# Tuning a minibinder against a bacterial PPC domain

The target is a bacterial PPC domain-containing protein.

Target sequence: MIVLDTGDEVVESLTSFARERRILGASIRAIGAFSSVRLAYFEWDSKQYRTSVDLSEQLELVSLIGDIAEKDGEPQLHAHAAVALADGRVLGGHVQTAIVRPTCEVILTATPEPLRKKVDPETGLALIRP

Starting minibinder sequence: GLKVKVDVEVEGEKIEDVKVSPSGNWKPDLSDPSVLYRSYAVAFEYEGQEKIKFVFVYEKDGKYTVSLKRPNSGIPSQGNNIKLTVKLSQ

In silico complex, binder last:
């Protein structure tokens, strides 16, 4: 279990952990809380991500689900999150950044084989290709 | 080249097996493009939990300085109970 603390950034931390441990394939799940979050969604018409949630306030991490896969020899995190506001509204999307406060508890389960990404010509996205 | 050593203490306990590695390339600082910085990942285990923290090395005119605060946000990369001591050498 990886436990992130206040001020840790989720994407940078998990990517660096995977690089240090030479993990090129994994399932990721987490719960916790954030002091800020930036979430995006993929616009189909433009084939671009757009930031749809950009909050700097205390948030509950209801769920984070993702994977680590290899692109060009490096591990890459792909994660989606549902975050809850103080009034209980839930917003979700593709995680761009998330700052932990006070904790984020991460379970990483390595796959038996690496997961490989390849750029998809239709979207320009690096997608897992078996 | 530049060597970055980081000693880690958690609640006064010295951590023996600390891994330090670059987590990216040198980049211009957003507030002063004549300053370059690089992040270094500091990985260790404490009480059966995997921990990862960051230290930031700044370079200007051949001189190096260290910060424990993230370049863009100023948010420290470690908690109150974790002490990082950074030593630079060439």
């Amino acid at each position: 279990m990886i436990v992130l603390d206040t001020g840790d950034e989720v994407v940078e931390s998990l990517t660096s952990f995977a690089r240090e441990r030479r993990i090129l394939g994994a399932s990721i799940r987490a719960i916790g809380a954030f002091s800020s979050v930036r979430l995006a969604y993929f616009e189909w018409d433009s084939k671009q991500y757009r930031t749809s949630v950009d909050l700097s306030e205390q948030l509950e991490l209801v769920s984070l689900i993702g994977d680590i896969a290899e692109k060009d020899g490096e591990p890459q995190l792909h994660a989606h999150a549902a975050v809850a506001l103080a009034d209980g509204r839930v917003l979700g999307g593709h995680v761009q950044t998330a700052i932990v406060r006070p904790t984020c508890e991460v379970i990483l389960t390595a796959t038996p084989e690496p997961l490989r990404k390849k750029v998809d010509p239709e979207t320009g996205l690096a997608l897992i290709r078996p | 080249g530049l060597k970055v050593k980081v000693d880690v203490e958690v609640e006064g306990e010295k951590i023996e097996d600390v891994k330090v590695s670059p987590s990216g390339n040198w980049k211009p600082d957003l507030s002063d493009p004549s300053v370059l910085y690089r992040s270094y990942a500091v990985a260790f285990e404490y009480e059966g939990q995997e921990k990862i923290k960051f230290v930031f090395v700044y370079e200007k005119d051949g001189k190096y300085t260290v910060s424990l605060k993230r370049p863009n946000s100023g948010i420290p990369s470690q908690g109150n109970n974790i002490k990082l001591t950074v030593k630079l050498s060439q």

All structures and outcomes here come from computation, and none from measurement.

## Strand 4 and the neighbouring loop

The first variant is Glu50Ile, on strand 4 of the binder. The starting design has no reliable docked position, so Glu50 has no contacts to describe. For the Glu50Ile variant, the predicted affinity improves. Ile50 rests against target Phe17 and Arg21, and a branched hydrocarbon probably suits the phenyl ring better than a carboxylate does. This variant becomes the incumbent, the design that further mutations build on.

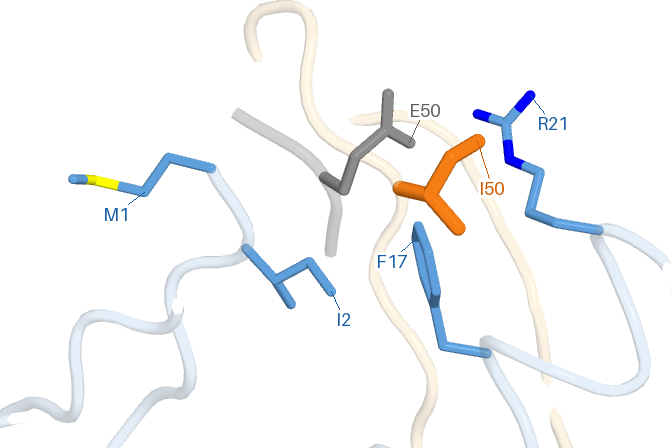
Glu50Ile, with the old side chain in gray, the new one in orange, and target Met1, Ile2, Phe17 and Arg21 in blue. Dashes in these pictures mark polar contacts in a single prediction; only those that persist from model to model count as bonds in the text.

Ile50Asp puts a short acid where isoleucine meets target Phe17 and Arg21. When it is introduced into the incumbent, predicted binding is weakened. Asp50 forms a salt bridge with Arg21, touches target Ile2 and Phe17, and makes backbone hydrogen bonds with target Met1 and Val3. However, binder Lys19 loses its salt bridge to target Glu20, and binder Arg70 and Ile75 leave target Ile99. Partly burying a charge likely costs more than the new bonds repay.

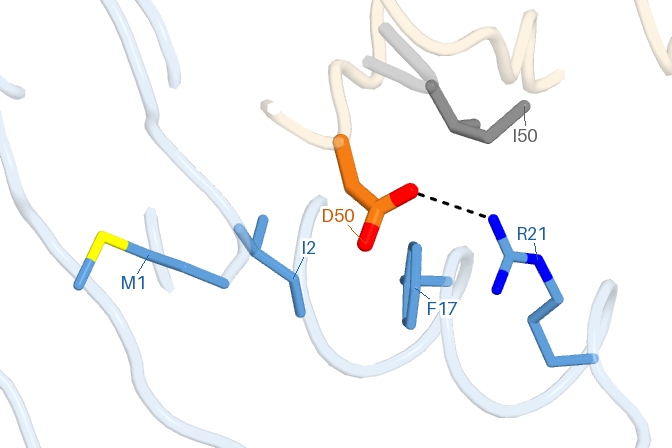
Ile50Asp, shown with target Met1, Ile2, Phe17 and Arg21.

Phe54Tyr/Ile75Val alters both the ring lying on target Glu12 and Ser13 and the loop residue touching target Ile99. Assuming the binder acquires this pair, the complex is expected to be far less stable. No dependable binding mode remains. The added hydroxyl may be hard to accommodate, and valine may fall short of Ile99, but this variant cannot separate the effects.

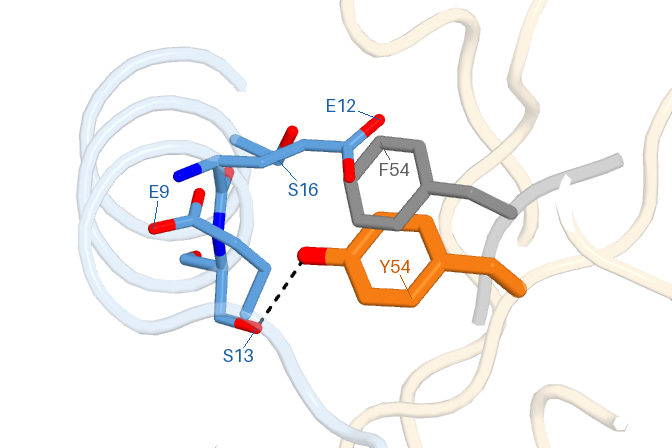
Phe54Tyr beside target Glu9, Glu12, Ser13 and Ser16.

Ile50Asp/Arg70Trp again replaces the isoleucine on target Phe17 and Arg21, along with a loop arginine. Arg70 forms a salt bridge with target Glu12, hydrogen-bonds to the backbone of target Gly7, and touches target Glu9 and Ile99. Set against the incumbent, this variant is predicted to be a far weaker binder, and it cannot be placed with confidence. Ile50Asp alone still docks, so Arg70Trp appears to add damage, perhaps because a neutral indole cannot pair with Glu12.

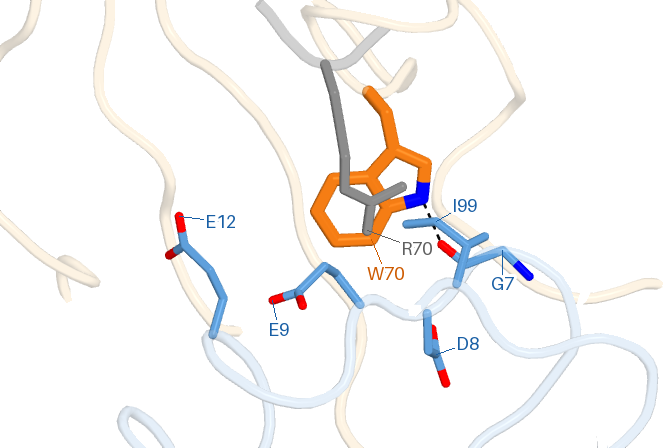
Arg70Trp with target Gly7, Asp8, Glu9, Glu12 and Ile99.

Lys51His changes a strand 4 residue that makes a salt bridge with target Asp5 and a hydrogen bond to the backbone of target Val3. The computed verdict on Lys51His is a probable impairment, and a large one. The binder no longer settles on the target convincingly. Histidine is shorter than lysine and mostly uncharged at neutral pH, so loss of the Asp5 pairing is a reasonable explanation.

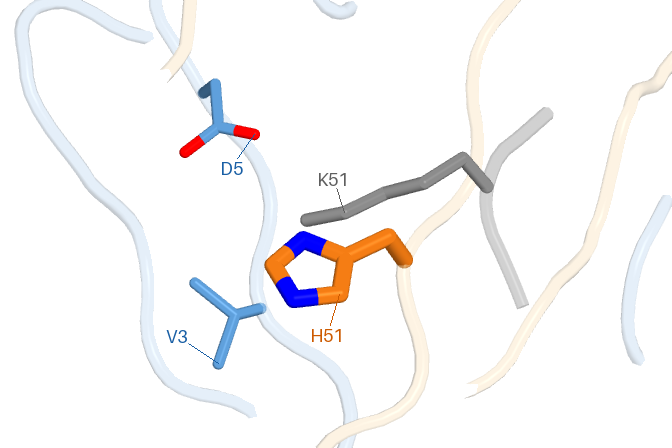
Lys51His next to target Val3 and Asp5.

Lys51Phe swaps the same lysine, with its links to target Val3 and Asp5, for a nonpolar ring. Here is the call: predicted binding is sharply down, again with no trustworthy docking. Phenylalanine generally sits well in strands, which suggests that what both replacements lack is lysine's positive charge on a long, flexible arm.

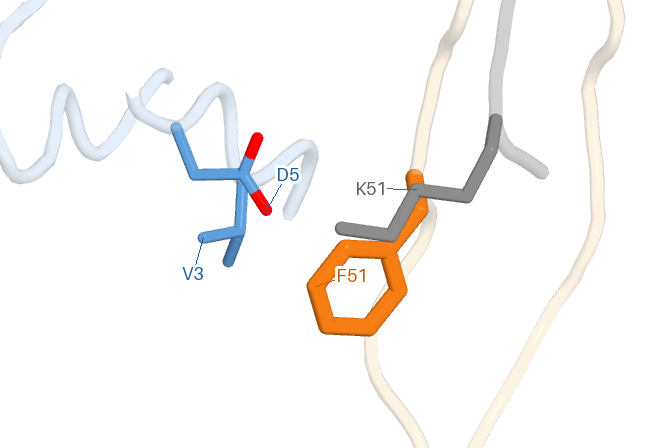
Lys51Phe next to target Val3 and Asp5.

Ile50Ser places a small, neutral, polar residue at the contact with target Phe17 and Arg21. For this variant, the modelled affinity declines. Like aspartate, Ser50 pairs its backbone with target Met1 and Val3 and touches target Ile2 and Phe17. Binder Glu45 gains a salt bridge to Arg21, but the Lys19 bridge to target Glu20 and the loop contacts with target Ile99 disappear. Glutamate, aspartate and serine all trail isoleucine, so position 50 seems to need nonpolar bulk, beyond simply avoiding a charge.

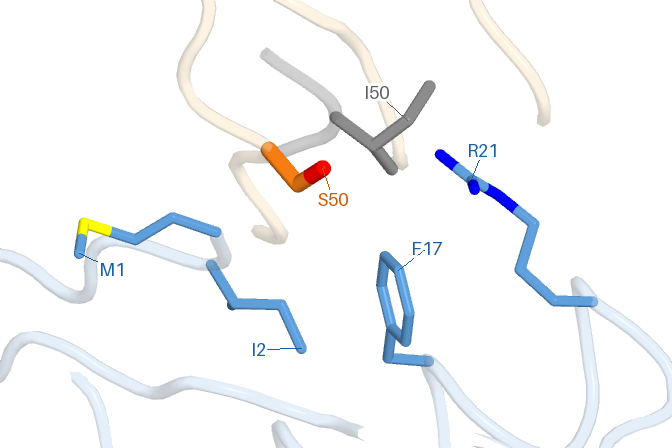
Ile50Ser, shown with target Met1, Ile2, Phe17 and Arg21.

## Facing the target helix

Phe54Trp enlarges the ring that lies against Glu12 and Ser13 on the target helix. When it is introduced into the incumbent, computed binding is greatly weakened. There is no reliable complex to inspect, but the indole may be too large for the space beside the helix. The incumbent still carries only Glu50Ile.

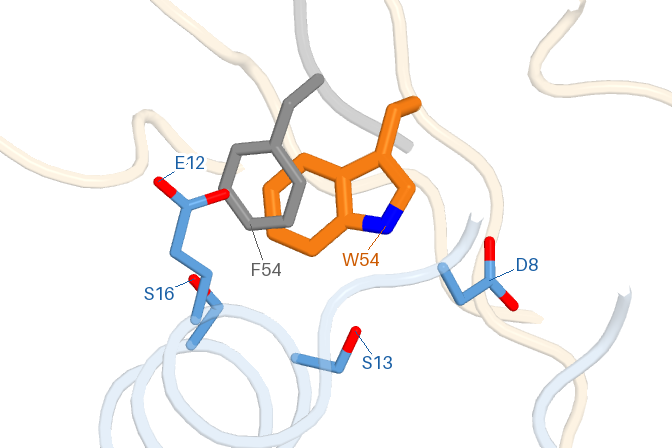
Phe54Trp with target Asp8, Glu12, Ser13 and Ser16.

Ala43Phe is on binder strand 3, where the alanine makes no consistent contact with the target. With this mutation, the complex is predicted to be far more stable. Phe43 reaches target Ser16, Phe17 and Glu20, probably filling space that a methyl group leaves empty and extending the hydrophobic patch around Phe17. Binder Ser21 now hydrogen-bonds to Glu20 as binder Lys19 lets go of it. Ile50 gives up target Arg21 and gains packing and a backbone hydrogen bond with target Met1. Ala43Phe is carried forward.

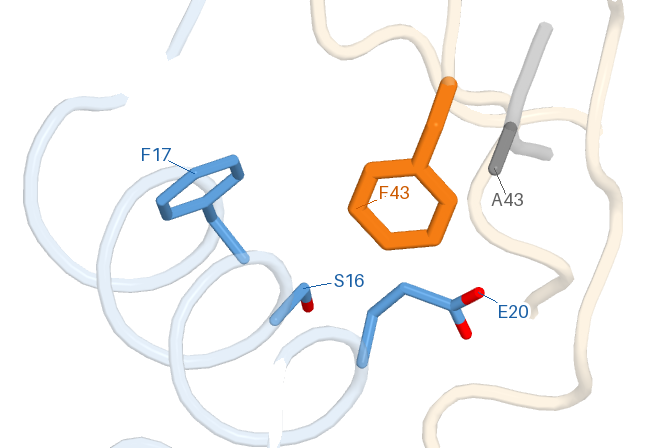
Ala43Phe beside target Ser16, Phe17 and Glu20.

## Around target Asp5 and Thr6

Ser73Thr/Gly79Leu changes two binder loop residues, neither in regular contact with the target. Set against the incumbent, this variant is a stronger predicted binder. Leu79 lies against target Asp5 and Thr6, while Thr73 still has no lasting contact. Binder Ile75 picks up target Gly7, and binder Arg70 loses its hydrogen bond there. The leucine's added surface is a plausible explanation, but threonine could also influence the loop's shape, and neither is tested alone. Both join the incumbent.

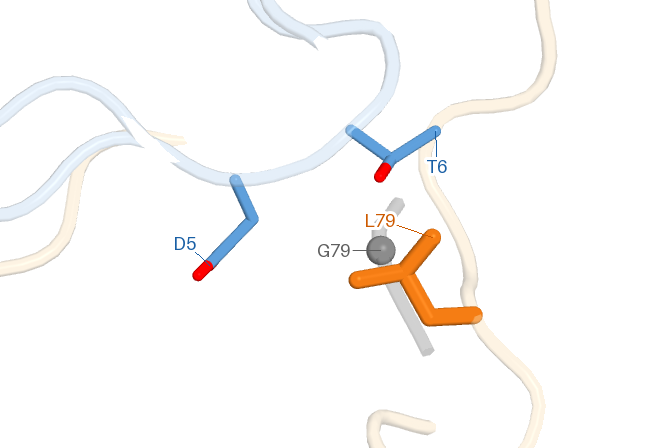
Gly79Leu with target Asp5 and Thr6.

## Along target Glu12, Ser13 and Ser16

Glu45Trp/Phe54Tyr replaces a strand 3 glutamate that only grazes target Arg21, together with the phenylalanine that now covers target Glu12, Ser13 and Ser16. The prediction for this pair is a probable impairment, by a wide margin. Trp45 makes little contact with Arg21 either. Tyr54 hydrogen-bonds to Ser16 and to the backbone of Glu12 and Ser13, but binder Ile50 loses its backbone bonds to target Met1 and Val3, and binder Ile52 leaves Ser13. Disturbed strand pairing may outweigh the new polar contacts, though the blame cannot be assigned to either mutation from this variant.

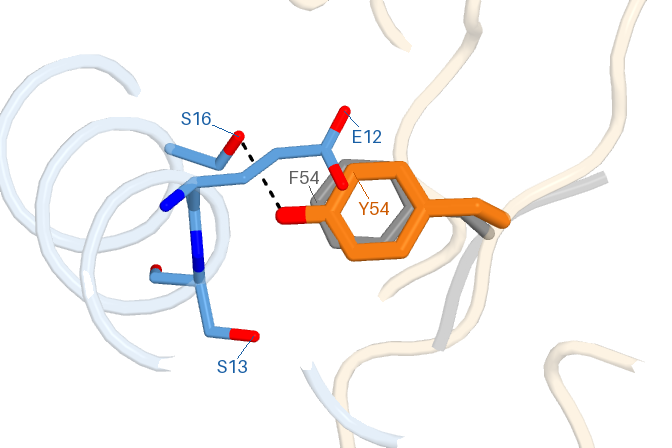
Phe54Tyr, from the Glu45Trp/Phe54Tyr variant, with target Glu12, Ser13 and Ser16.

Phe54Leu keeps the residue over target Glu12, Ser13 and Ser16 nonpolar but makes it smaller. The call for Phe54Leu is that predicted binding is down. Leu54 touches only Glu12. Binder Ser23 gains hydrogen bonds to target Glu12 and Arg19, while Ile75 and Leu79 lose target Gly7 and Asp5, respectively. Leucine apparently cannot cover this stretch of helix as a flat ring does.

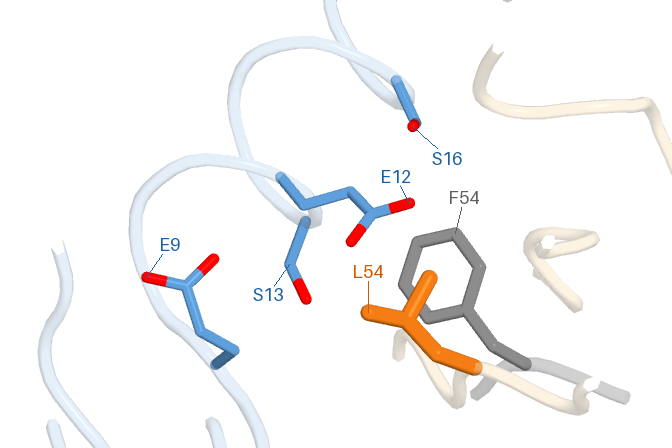
Phe54Leu beside target Glu9, Glu12, Ser13 and Ser16.

Ile52Gln/Leu79Thr makes two nonpolar positions polar: Ile52 sits against target Ser13 and Phe17, and Leu79 against target Asp5 and Thr6. For this variant, the expected affinity declines steeply. Gln52 hydrogen-bonds to target Ser16 and the Ser13 backbone but no longer lies on Phe17, and Thr79 just brushes Thr6. Binder Phe43 also loses Ser16, and Ile50 its backbone bond to target Met1. Either mutation or both could be responsible. Polar groups already bond well to water, so their new hydrogen bonds probably do little to replace the lost packing.

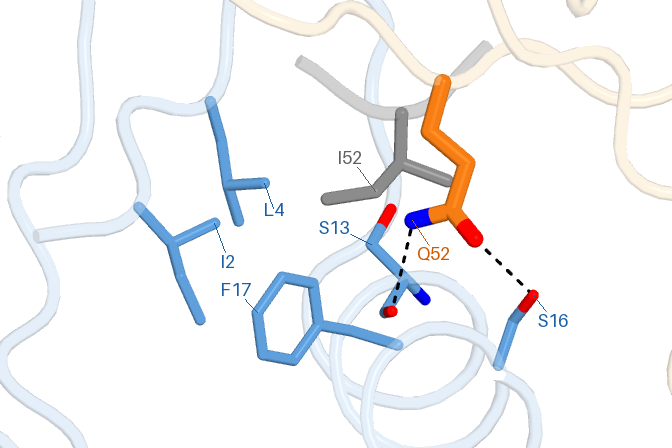
Ile52Gln with target Ile2, Leu4, Ser13, Ser16 and Phe17.

Phe54Tyr now comes alone, adding just a hydroxyl to the ring on target Glu12, Ser13 and Ser16. When it is introduced into the incumbent, modelled binding is weakened. Tyr54 stays against Glu12 and hydrogen-bonds to its backbone and to Ser16, but leaves Ser13. Binder Ile75 loses target Gly7 and Ile99, and Leu79 loses target Asp5. Making room for the hydroxyl may shift the binder enough to loosen that loop. The drop is smaller than with Glu45Trp/Phe54Tyr, implying that the tryptophan adds harm in that pair.

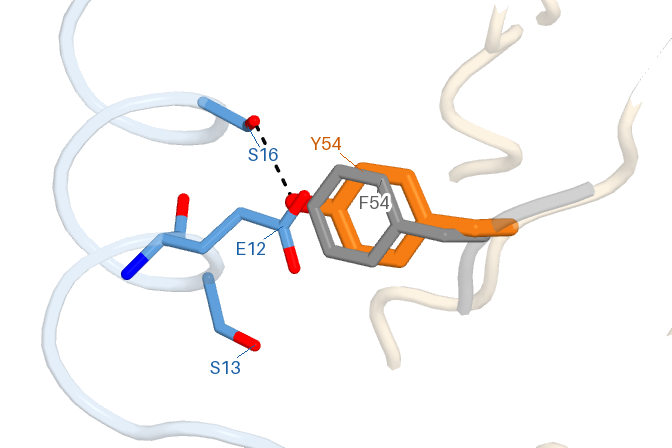
Phe54Tyr as a single mutation, with target Glu12, Ser13 and Ser16.

## Binder loop positions 75 and 79

Ile75Lys puts a charge on the loop residue that touches target Gly7 and Ile99. Assuming the binder acquires it, the complex is expected to be less stable. Lys75 holds no persistent contact, and the other contacts are unchanged. Lysine probably prefers solvent to this small nonpolar patch, and the incumbent keeps Ile75.

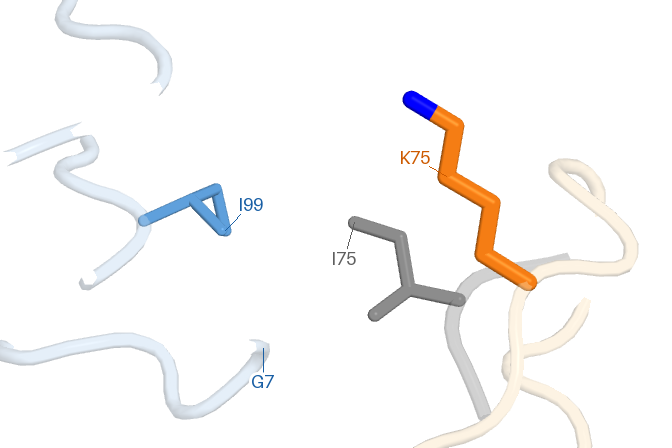
Ile75Lys near target Gly7 and Ile99.

Leu79Pro replaces the leucine lying on target Asp5 and Thr6. Set against the incumbent, this variant is computed to be a weaker binder. Pro79 retains only Asp5, and binder Ile75 comes away from target Gly7 and Ile99. New hydrogen bonds from binder Ser23 to target Ser16 and from binder Arg70 to the Gly7 backbone do not appear to compensate. Proline's short reach and restricted backbone likely reshape the loop, and Leu79 stays.

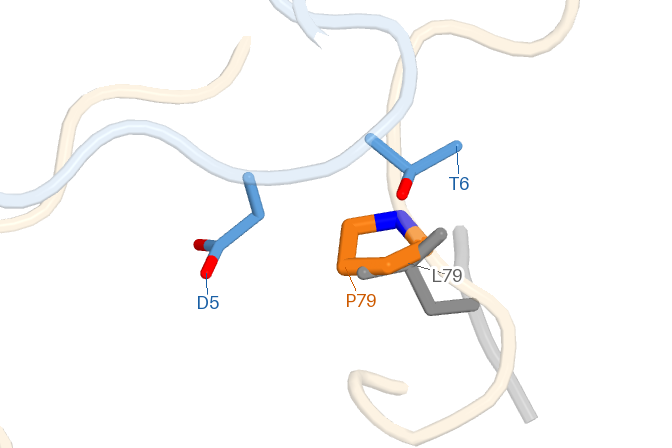
Leu79Pro near target Asp5 and Thr6.

## What this target wants from a binder

The best design overall is Ala43Phe/Glu50Ile/Ser73Thr/Gly79Leu. It is predicted to bind far better than the starting design, with a confidently modelled interface.

Final sequence: GLKVKVDVEVEGEKIEDVKVSPSGNWKPDLSDPSVLYRSYAVFFEYEGQIKIKFVFVYEKDGKYTVSLKRPNTGIPSQLNNIKLTVKLSQ

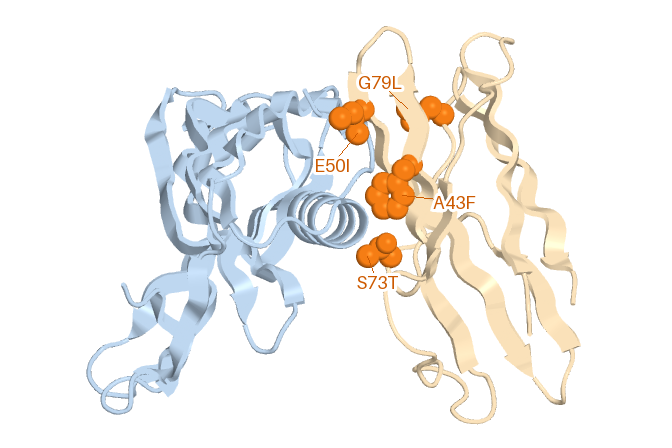
The whole final complex, with the target in pale blue, the binder in pale orange and the side chains that differ from the start as orange spheres.

The predictions favor a hydrophobic cluster around target Phe17, built from an aromatic ring at binder position 43 and isoleucines at 50 and 52. Beside it, position 54 does best with phenylalanine across target Glu12, Ser13 and Ser16, ahead of leucine, tyrosine and tryptophan. In the binder loop, they favor aliphatic side chains: Ile75 on target Gly7 and Ile99, and Leu79 on target Asp5 and Thr6.

The favored design surrounds this packing with polar contacts. Strand 4 pairs with target Met1 and Val3 through the Ile50 backbone, and long, positive side chains meet the target's acids: Lys51 with Asp5, and Arg70 with Glu12. Binder Lys53 also bridges to target Asp5 and Asp8, and binder Ser21 bonds to target Glu20, though neither position is varied.

The predictions argue against polar or charged residues at 50 and 75, neutral rings at 51, and proline at 79. From paired mutations, they also caution against tryptophan at 45 or 70 and against making 52 and 79 polar together. Several variants gain hydrogen bonds or salt bridges and still lose predicted affinity, so check what packing and backbone pairing each new bond displaces.